Client: Which surface of the target does this nanobody cover?

Consultant: A helical face, mostly near the N-terminus, of subunit IIA of a gammaproteobacterial PTS lactose/cellobiose transporter. The structures are predictions, and every effect on binding is computed from them rather than measured.

Client: Here is the target: MDNSEMEGLLIELITNAGEARSCAMQALYTARENKWQEVDECLRQAKQAVREAHKIQTRLIGMDEGEGKVKVTLITVHAQDHLMNALLCLDLAEEIIVLRKEIAVSQ

And the starting nanobody: QVQLVESGGGLVQAGGSLRLSCAASGFTNPPLVMHWYRQAPGKEREWVAAIVVDSGSTHYADSVKGRFTISRDNAKNTVYLQMNSLKPEDTAVYYCNVAEERGPGGYRQYWGQGTQVTVSA

Co-folded model of the target and the binder:
């Protein structure tokens, strides 16, 4: 297993996690304008980025084979941080969007 | 608006070389990472190589290591893929991908249209 390929996968993981976060935040900004179709598109894009990040994580788990063959380094921890932050951001964005919809309807 | 334009694809015999280019423009923020991907008929798109803009570090899939070299021209936001010792299995549409920074921990990815590489036996 070449370290270069593993580092490339970790870079891909960070990139897709970051895209999920950016799309989730854009959904929140768009929701301020009550543009609900655009909000839904932002959320779909965020979820797609999460799926891509999850595929990469699954590949990394396969390379480890449950035997610790993948060394835990600062970049692996950093990549996991990005993914966890993006997942939380998306979860919270969806809850906030639900609240915004309720406020808009109650007018 | 962000635009990525790939070029340099074509038909080449096995053992030959090609150099792909991807000209990137229209970014609001500096690109952080540039990638090459490829997709062969009937297969999923696969990652080939990456270059990290800040450090200049390069990363390759095992299938191309030692044969392909990714590089970039900082002045023009252009990324290159030098492909040597080409094999029929390298036949694919090659795509450029650029990740732009969007706030803390945020990114946006952009894709080019792709350029066809065909390696004949």
């Amino acid at each position: 297993m070449d370290n270069s390929e593993m580092e490339g996968l970790l870079i891909e993981l960070i990139t897709n996690a970051g895209e999920a976060r950016s799309c989730a935040m854009q959904a929140l900004y768009t929701a301020r304008e009550n543009k609900w179709q655009e909000v839904d598109e932002c959320l779909r894009q965020a979820k797609q980025a999460v799926r891509e990040a999850h595929k990469i994580q699954t590949r990394l788990i396969g390379m480890d084979e449950g035997e610790g063959k993948v060394k835990v380094t600062l970049i692996t921890v950093h990549a996991q941080d990005h993914l966890m932050n993006a997942l939380l951001c998306l979860d919270l964005a969806e809850e906030i969007i639900v609240l915004r919809k309720e406020i808009a309807v109650s007018q | 608006q962000v635009q990525l334009v790939e070029s340099g694809g074509g038909l080449v015999q096995a053992g030959g070389s090609l150099r792909l280019s991807c000209a990137a423009s229209g970014f609001t923020n500096p690109p952080l990472v540039m990638h090459w991907y490829r997709q062969a008929p009937g297969k999923e798109r696969e990652w080939v190589a990456a270059i990290v803009v800040d450090s200049g570090s390069t990363h390759y899939a095992d299938s191309v290591k030692g044969r392909f070299t990714i590089s970039r021209d900082n002045a023009k936001n252009t990324v290159y893929l030098q492909m040597n010792s080409l094999k029929p299995e390298d036949t694919a549409v090659y795509y450029c991908n650029v990740a732009e920074e969007r706030g803390p921990g945020g990114y946006r990815q952009y894709w080019g249209q792709g350029t066809q590489v065909t390696v004949s036996a």

Numbering is sequential along each chain, with no antibody scheme. What happens with V33A, G105D and Y107R?

Consultant: Binder V33 rests on target I11, and G105 grazes G18, R21 and H82. Y107 lies over target I14, T15 and G18, with backbone hydrogen bonds to G18 and S22. The variant ranks far worse, with no reliable pose. Replacing that well-seated ring with a charge may be costly.

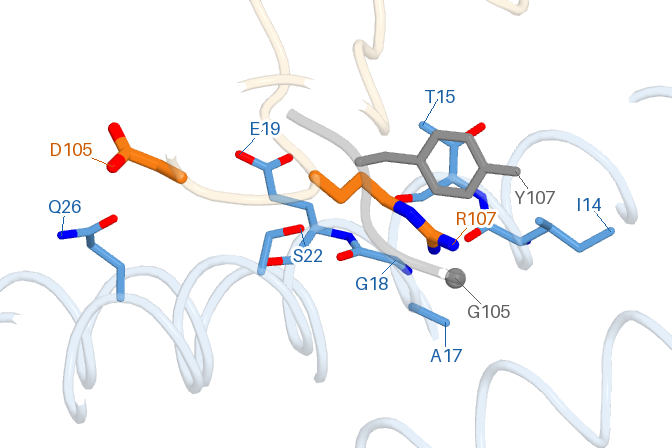
Y107R and G105D overlaid on the earlier pose near target I14, G18 and S22, with old side chains gray, new ones orange and target residues blue. Dashes in these pictures mark polar contacts in a single prediction; some don't hold up in repeat predictions, and the text doesn't count them.

Client: And H59D with G105A?

Consultant: H59, in CDR2, hydrogen-bonds to target E7 and contacts G8 and I11, while G105 contributes little contact. Predicted binding is much worse, and the placement becomes uncertain. Aspartate might repel target E7.

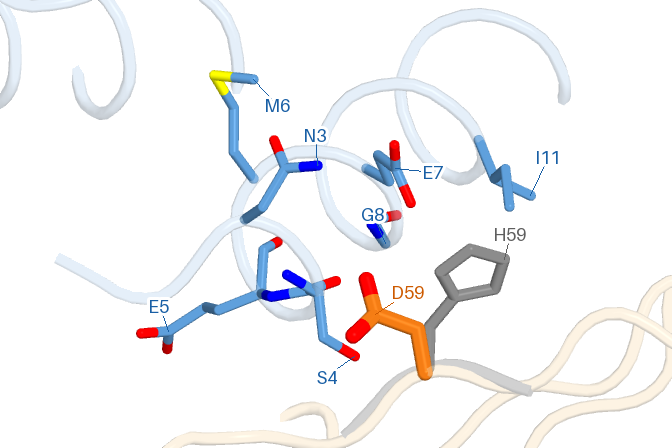
H59D overlaid on the earlier pose near target E7, G8 and I11.

Client: What about G105N, G106H and Q109N?

Consultant: Both CDR3 glycines skim the target around G18 and R21. Q109 touches target T15 and hydrogen-bonds to N16 and E19. The modelled interface deteriorates sharply, leaving no dependable pose. Asparagine may fall short of glutamine's partners, though the glycine substitutions could also matter.

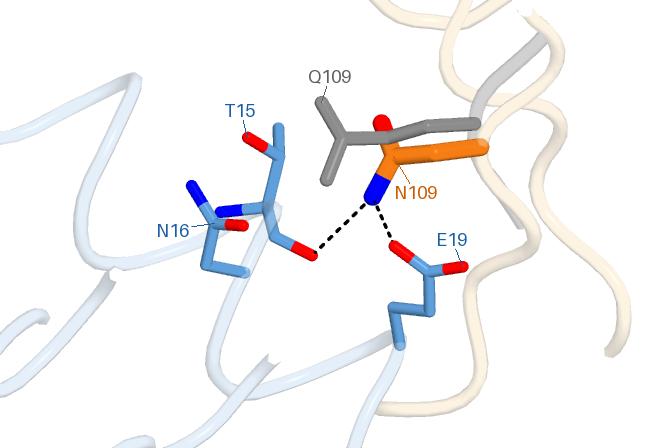
Q109N beside target T15, N16 and E19.

Client: What do N29G and L32Y do in CDR1?

Consultant: Neither original residue touches the target consistently. The pair is predicted to boost binding and becomes the working design. Y32 reaches target T15, and Q109 gains a backbone hydrogen bond to target E19. G29 makes no steady contact, so the larger ring is the likelier contributor.

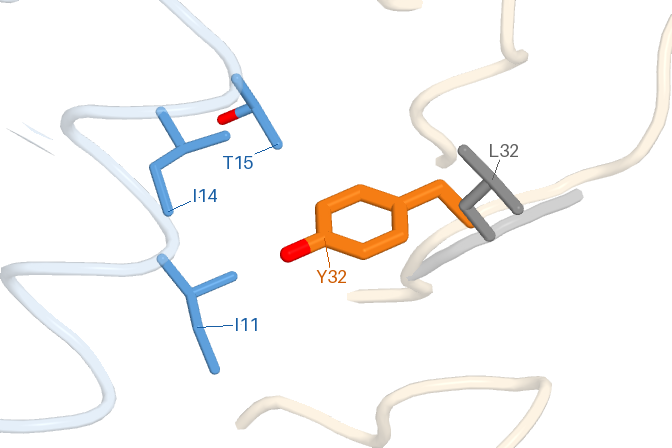
L32Y beside target I11, I14 and T15.

Client: From there, Y32M and P104Y?

Consultant: Y32 sits against target T15, and P104 has a backbone hydrogen bond to target R21. This ranks worse. Y104 keeps that bond, but M32 loses T15, suggesting that a flexible chain replaces the ring poorly.

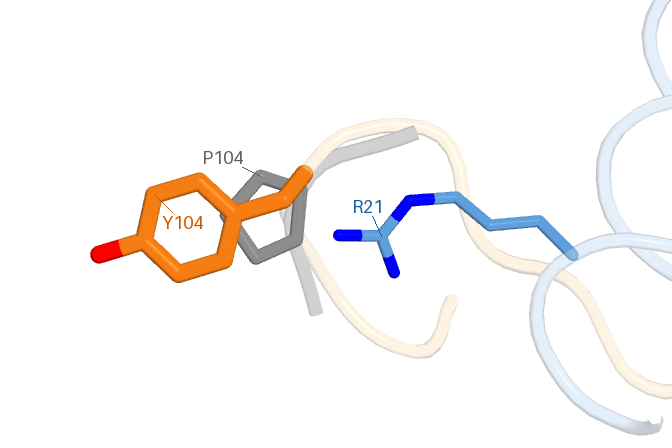
P104Y beside target R21.

Client: How about V33A, D54E and R102K?

Consultant: V33 contacts target I11, D54 has no steady partner, and R102 brushes target S22. The ranking is essentially unchanged, so the working design stays. Alanine hardly reaches I11, but binder V52 now covers it and Y32 meets target I14, which may compensate.

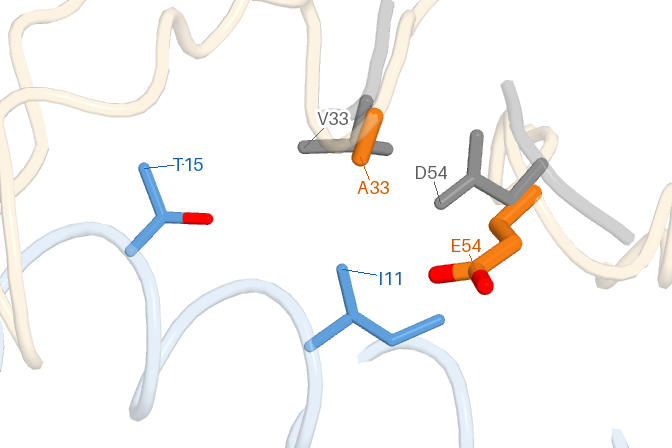
V33A and D54E, with target I11 and T15.

Client: And G106R, Y107D and R108N?

Consultant: G106 skims target G18 and S22, and Y107 covers I14, T15 and G18. In the working design, R108 forms a salt bridge with target E19 and a hydrogen bond to Q45. The substitutions are predicted to diminish binding greatly, and no trustworthy pose emerges. Aspartate probably suits the ring's largely nonpolar site badly, and arginine's charge is gone from 108 too.

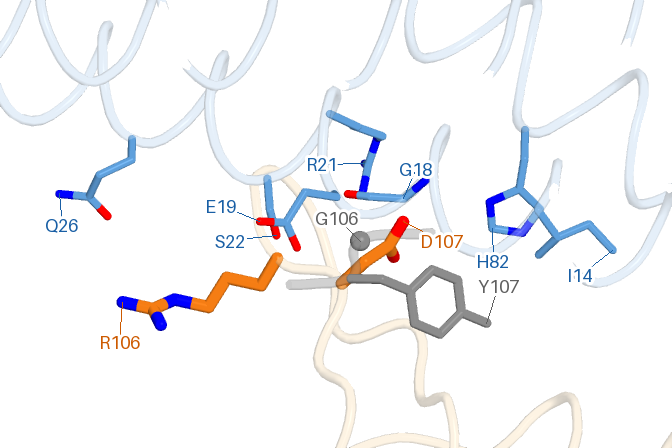
Y107D and G106R near target I14, G18, R21 and S22.

Client: What about G105Q with R108Q?

Consultant: G105 lies lightly against target G18, R21 and H82, and R108 pairs with E19. This variant ranks far worse and has no convincing placement. Losing the charge pair may contribute, but the contacts do not explain so large a drop.

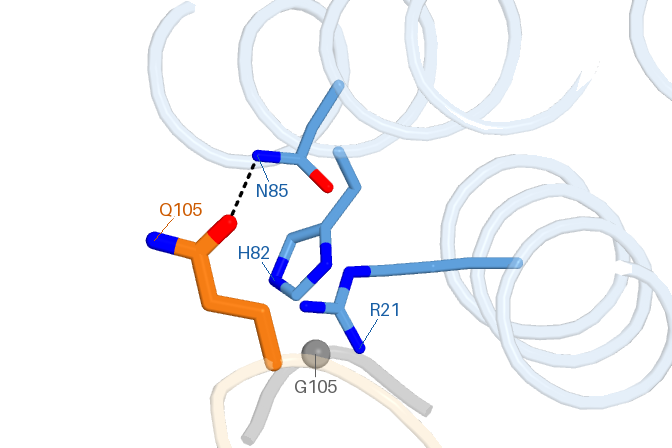
G105Q near target R21, H82 and N85.

Client: And H35M with G105R?

Consultant: H35 only brushes target I11, E12 and T15, and G105 has the same faint contacts. The modelled interface improves, making this the working design. R105 leans on target H82, while M35 remains marginal and binder H59 loses target G8. Arginine's reach may help, and position 105 evidently can hold a large side chain.

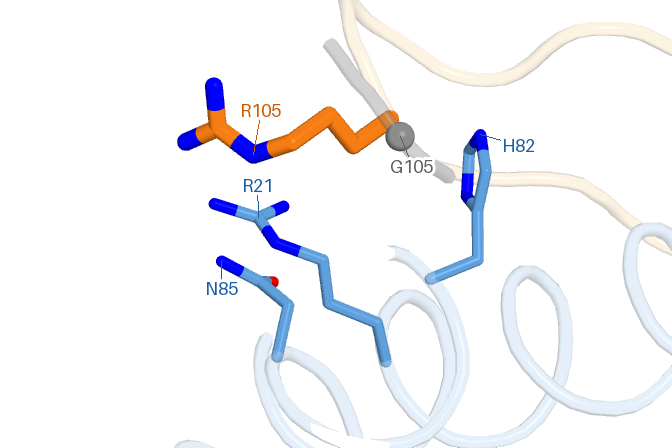
G105R near target R21, H82 and N85.

Client: What follows from P31I, R105G and G106E?

Consultant: P31 has no steady contact, R105 rests on target H82, and G106 grazes G18 and S22. The variant is predicted to bind better and is carried forward. E106 lies across target R21, S22 and M25, while I31 finds no partner. That added coverage plausibly outweighs weaker H82 contact and the loss of R108's salt bridge and Y107's bond to target S22.

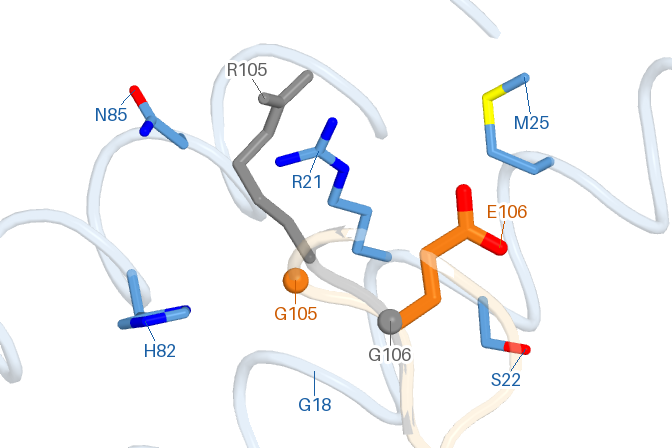
R105G and G106E near target R21, S22, M25 and H82.

Client: How do E106V and Y107N fare?

Consultant: E106 spans target R21, S22 and M25. Y107 covers target I14, T15 and G18, now bonding backbone to backbone with G18 and E19. The ranking is much worse. V106 misses M25, and N107 loses I14 and the E19 bond. Both smaller side chains leave surface uncovered, which R108's restored salt bridge apparently cannot offset.

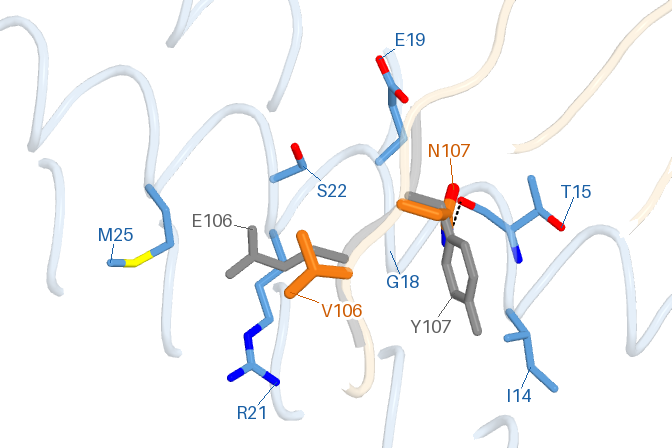
Y107N and E106V near target I14, G18, R21 and M25.

Client: And Y107Q with R108N?

Consultant: Y107 has those same contacts, whereas R108 now scarcely meets target E19. Predicted binding is far worse, with no settled pose. Since R108 touches so little, the missing ring is the stronger suspect.

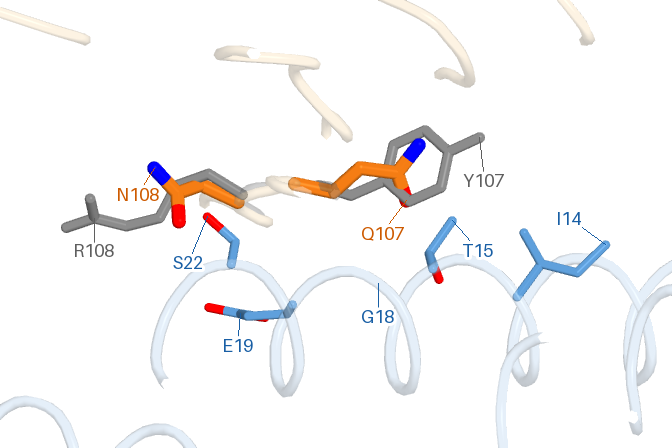
Y107Q and R108N overlaid on the earlier pose near target I14, G18 and E19.

Client: What about E106N and Q109T?

Consultant: E106 reaches target R21, S22 and M25, and Q109 hydrogen-bonds to N16 and E19. The modelled interface deteriorates. N106 gains a bond to the S22 backbone but loses M25, and T109 keeps E19 but loses N16. Either shortening could be responsible.

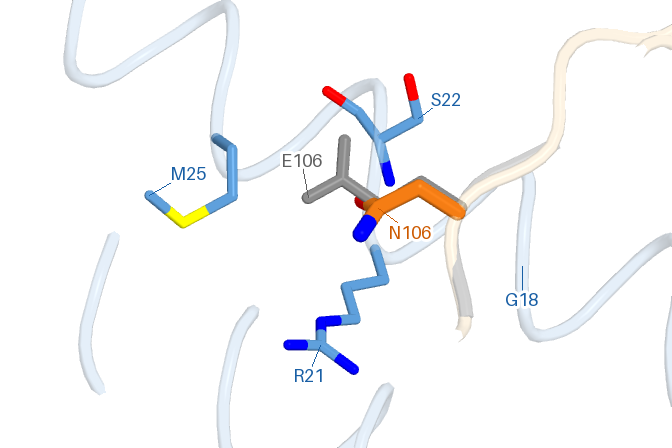
E106N beside target R21, S22 and M25.

Client: And V33T, E106D and Y107L?

Consultant: V33 contacts target I11, E106 the patch from R21 to M25, and Y107 the patch from I14 to G18. These are predicted to diminish binding severely. T33 and L107 keep their predecessors' partners, but D106 holds only S22, and binder Y32 and A99 lose target T15. Charge alone seems insufficient at 106, and leucine may support neighbouring contacts less well than tyrosine.

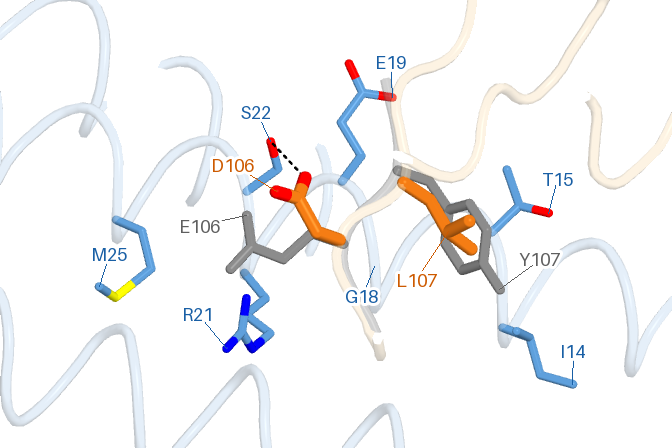
Y107L and E106D near target I14, T15, S22 and M25.

Client: What do T58E and H59Y do?

Consultant: T58 grazes target S4, while H59 contacts E7 and I11 and hydrogen-bonds to E7. Predicted binding holds about level, and the pair is not kept. E58 remains peripheral, and Y59 touches both partners without the hydrogen bond, so a ring may be enough there.

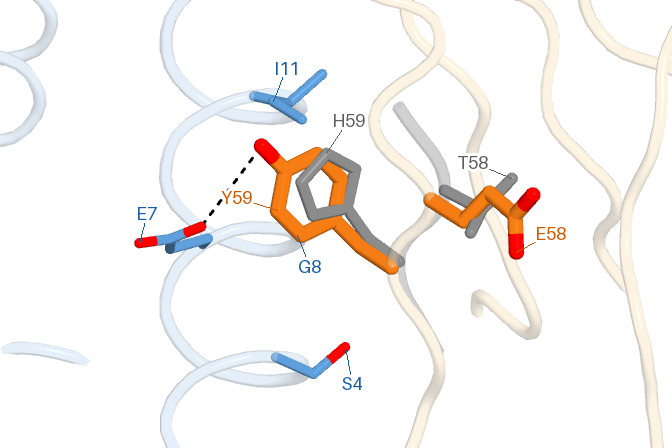
H59Y and T58E near target S4, E7 and I11.

Client: How about Y32D with R108Q?

Consultant: Y32 rests on target T15, and R108 only skims E19. This is predicted to bind worse. Q108 skims E19 too, but D32 loses T15, again pointing to the ring's value.

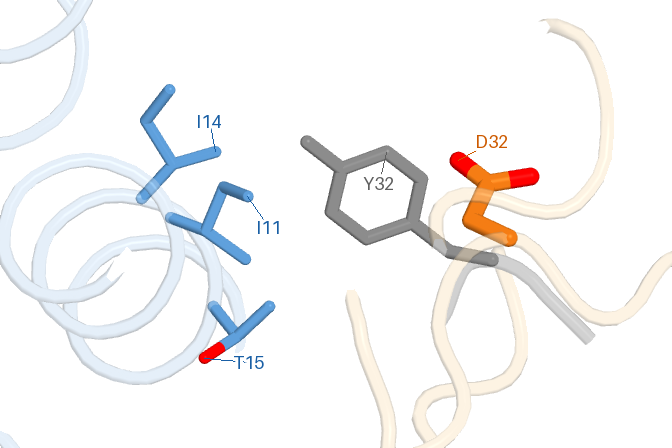
Y32D near target I11, I14 and T15.

Client: And E106G with Q109T?

Consultant: E106 covers target R21, S22 and M25, and Q109 bonds to N16 and E19. The variant ranks worse. Glycine gives up most of that coverage, and threonine again misses N16. Regained backbone bonds from binder P104 and Y107 to target R21 and S22 apparently do not compensate.

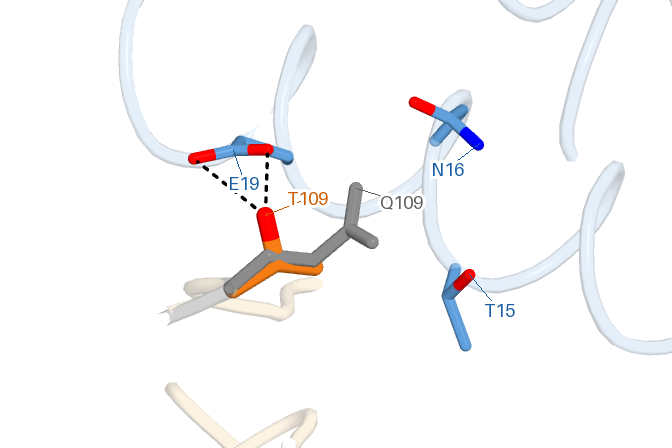
Q109T beside target T15, N16 and E19.

Client: Which design comes out best?

Consultant: The one carrying N29G, P31I, L32Y, H35M and G106E, with glycine restored at 105. It ranks far better than the start, with a confidently predicted interface.

Its sequence is: QVQLVESGGGLVQAGGSLRLSCAASGFTGPIYVMMWYRQAPGKEREWVAAIVVDSGSTHYADSVKGRFTISRDNAKNTVYLQMNSLKPEDTAVYYCNVAEERGPGEYRQYWGQGTQVTVSA

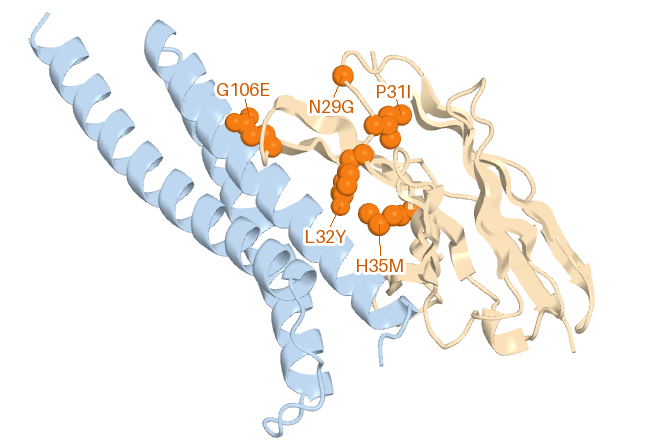
The final complex, with the target pale blue, the binder pale orange and side chains that differ from the start as orange spheres.

Client: So what does this target want from a binder?

Consultant: The predictions favor tyrosines at binder 32 and 107, covering the target around I14, T15 and G18. They also favor long polar side chains: E106 across target R21, S22 and M25, and Q109 reaching N16 and E19. At 59, histidine or tyrosine suits target E7 and I11. Framework residues Y37, W47, Y60 and D62 cover the target from S4 to E12, though their substitution is untested.

Avoid losing either tyrosine ring, shortening 106 or 109, or placing aspartate at 59 beside target E7. Every variant replacing Y107 ranks far worse. Because substitutions always come in groups, each single-position preference remains an inference.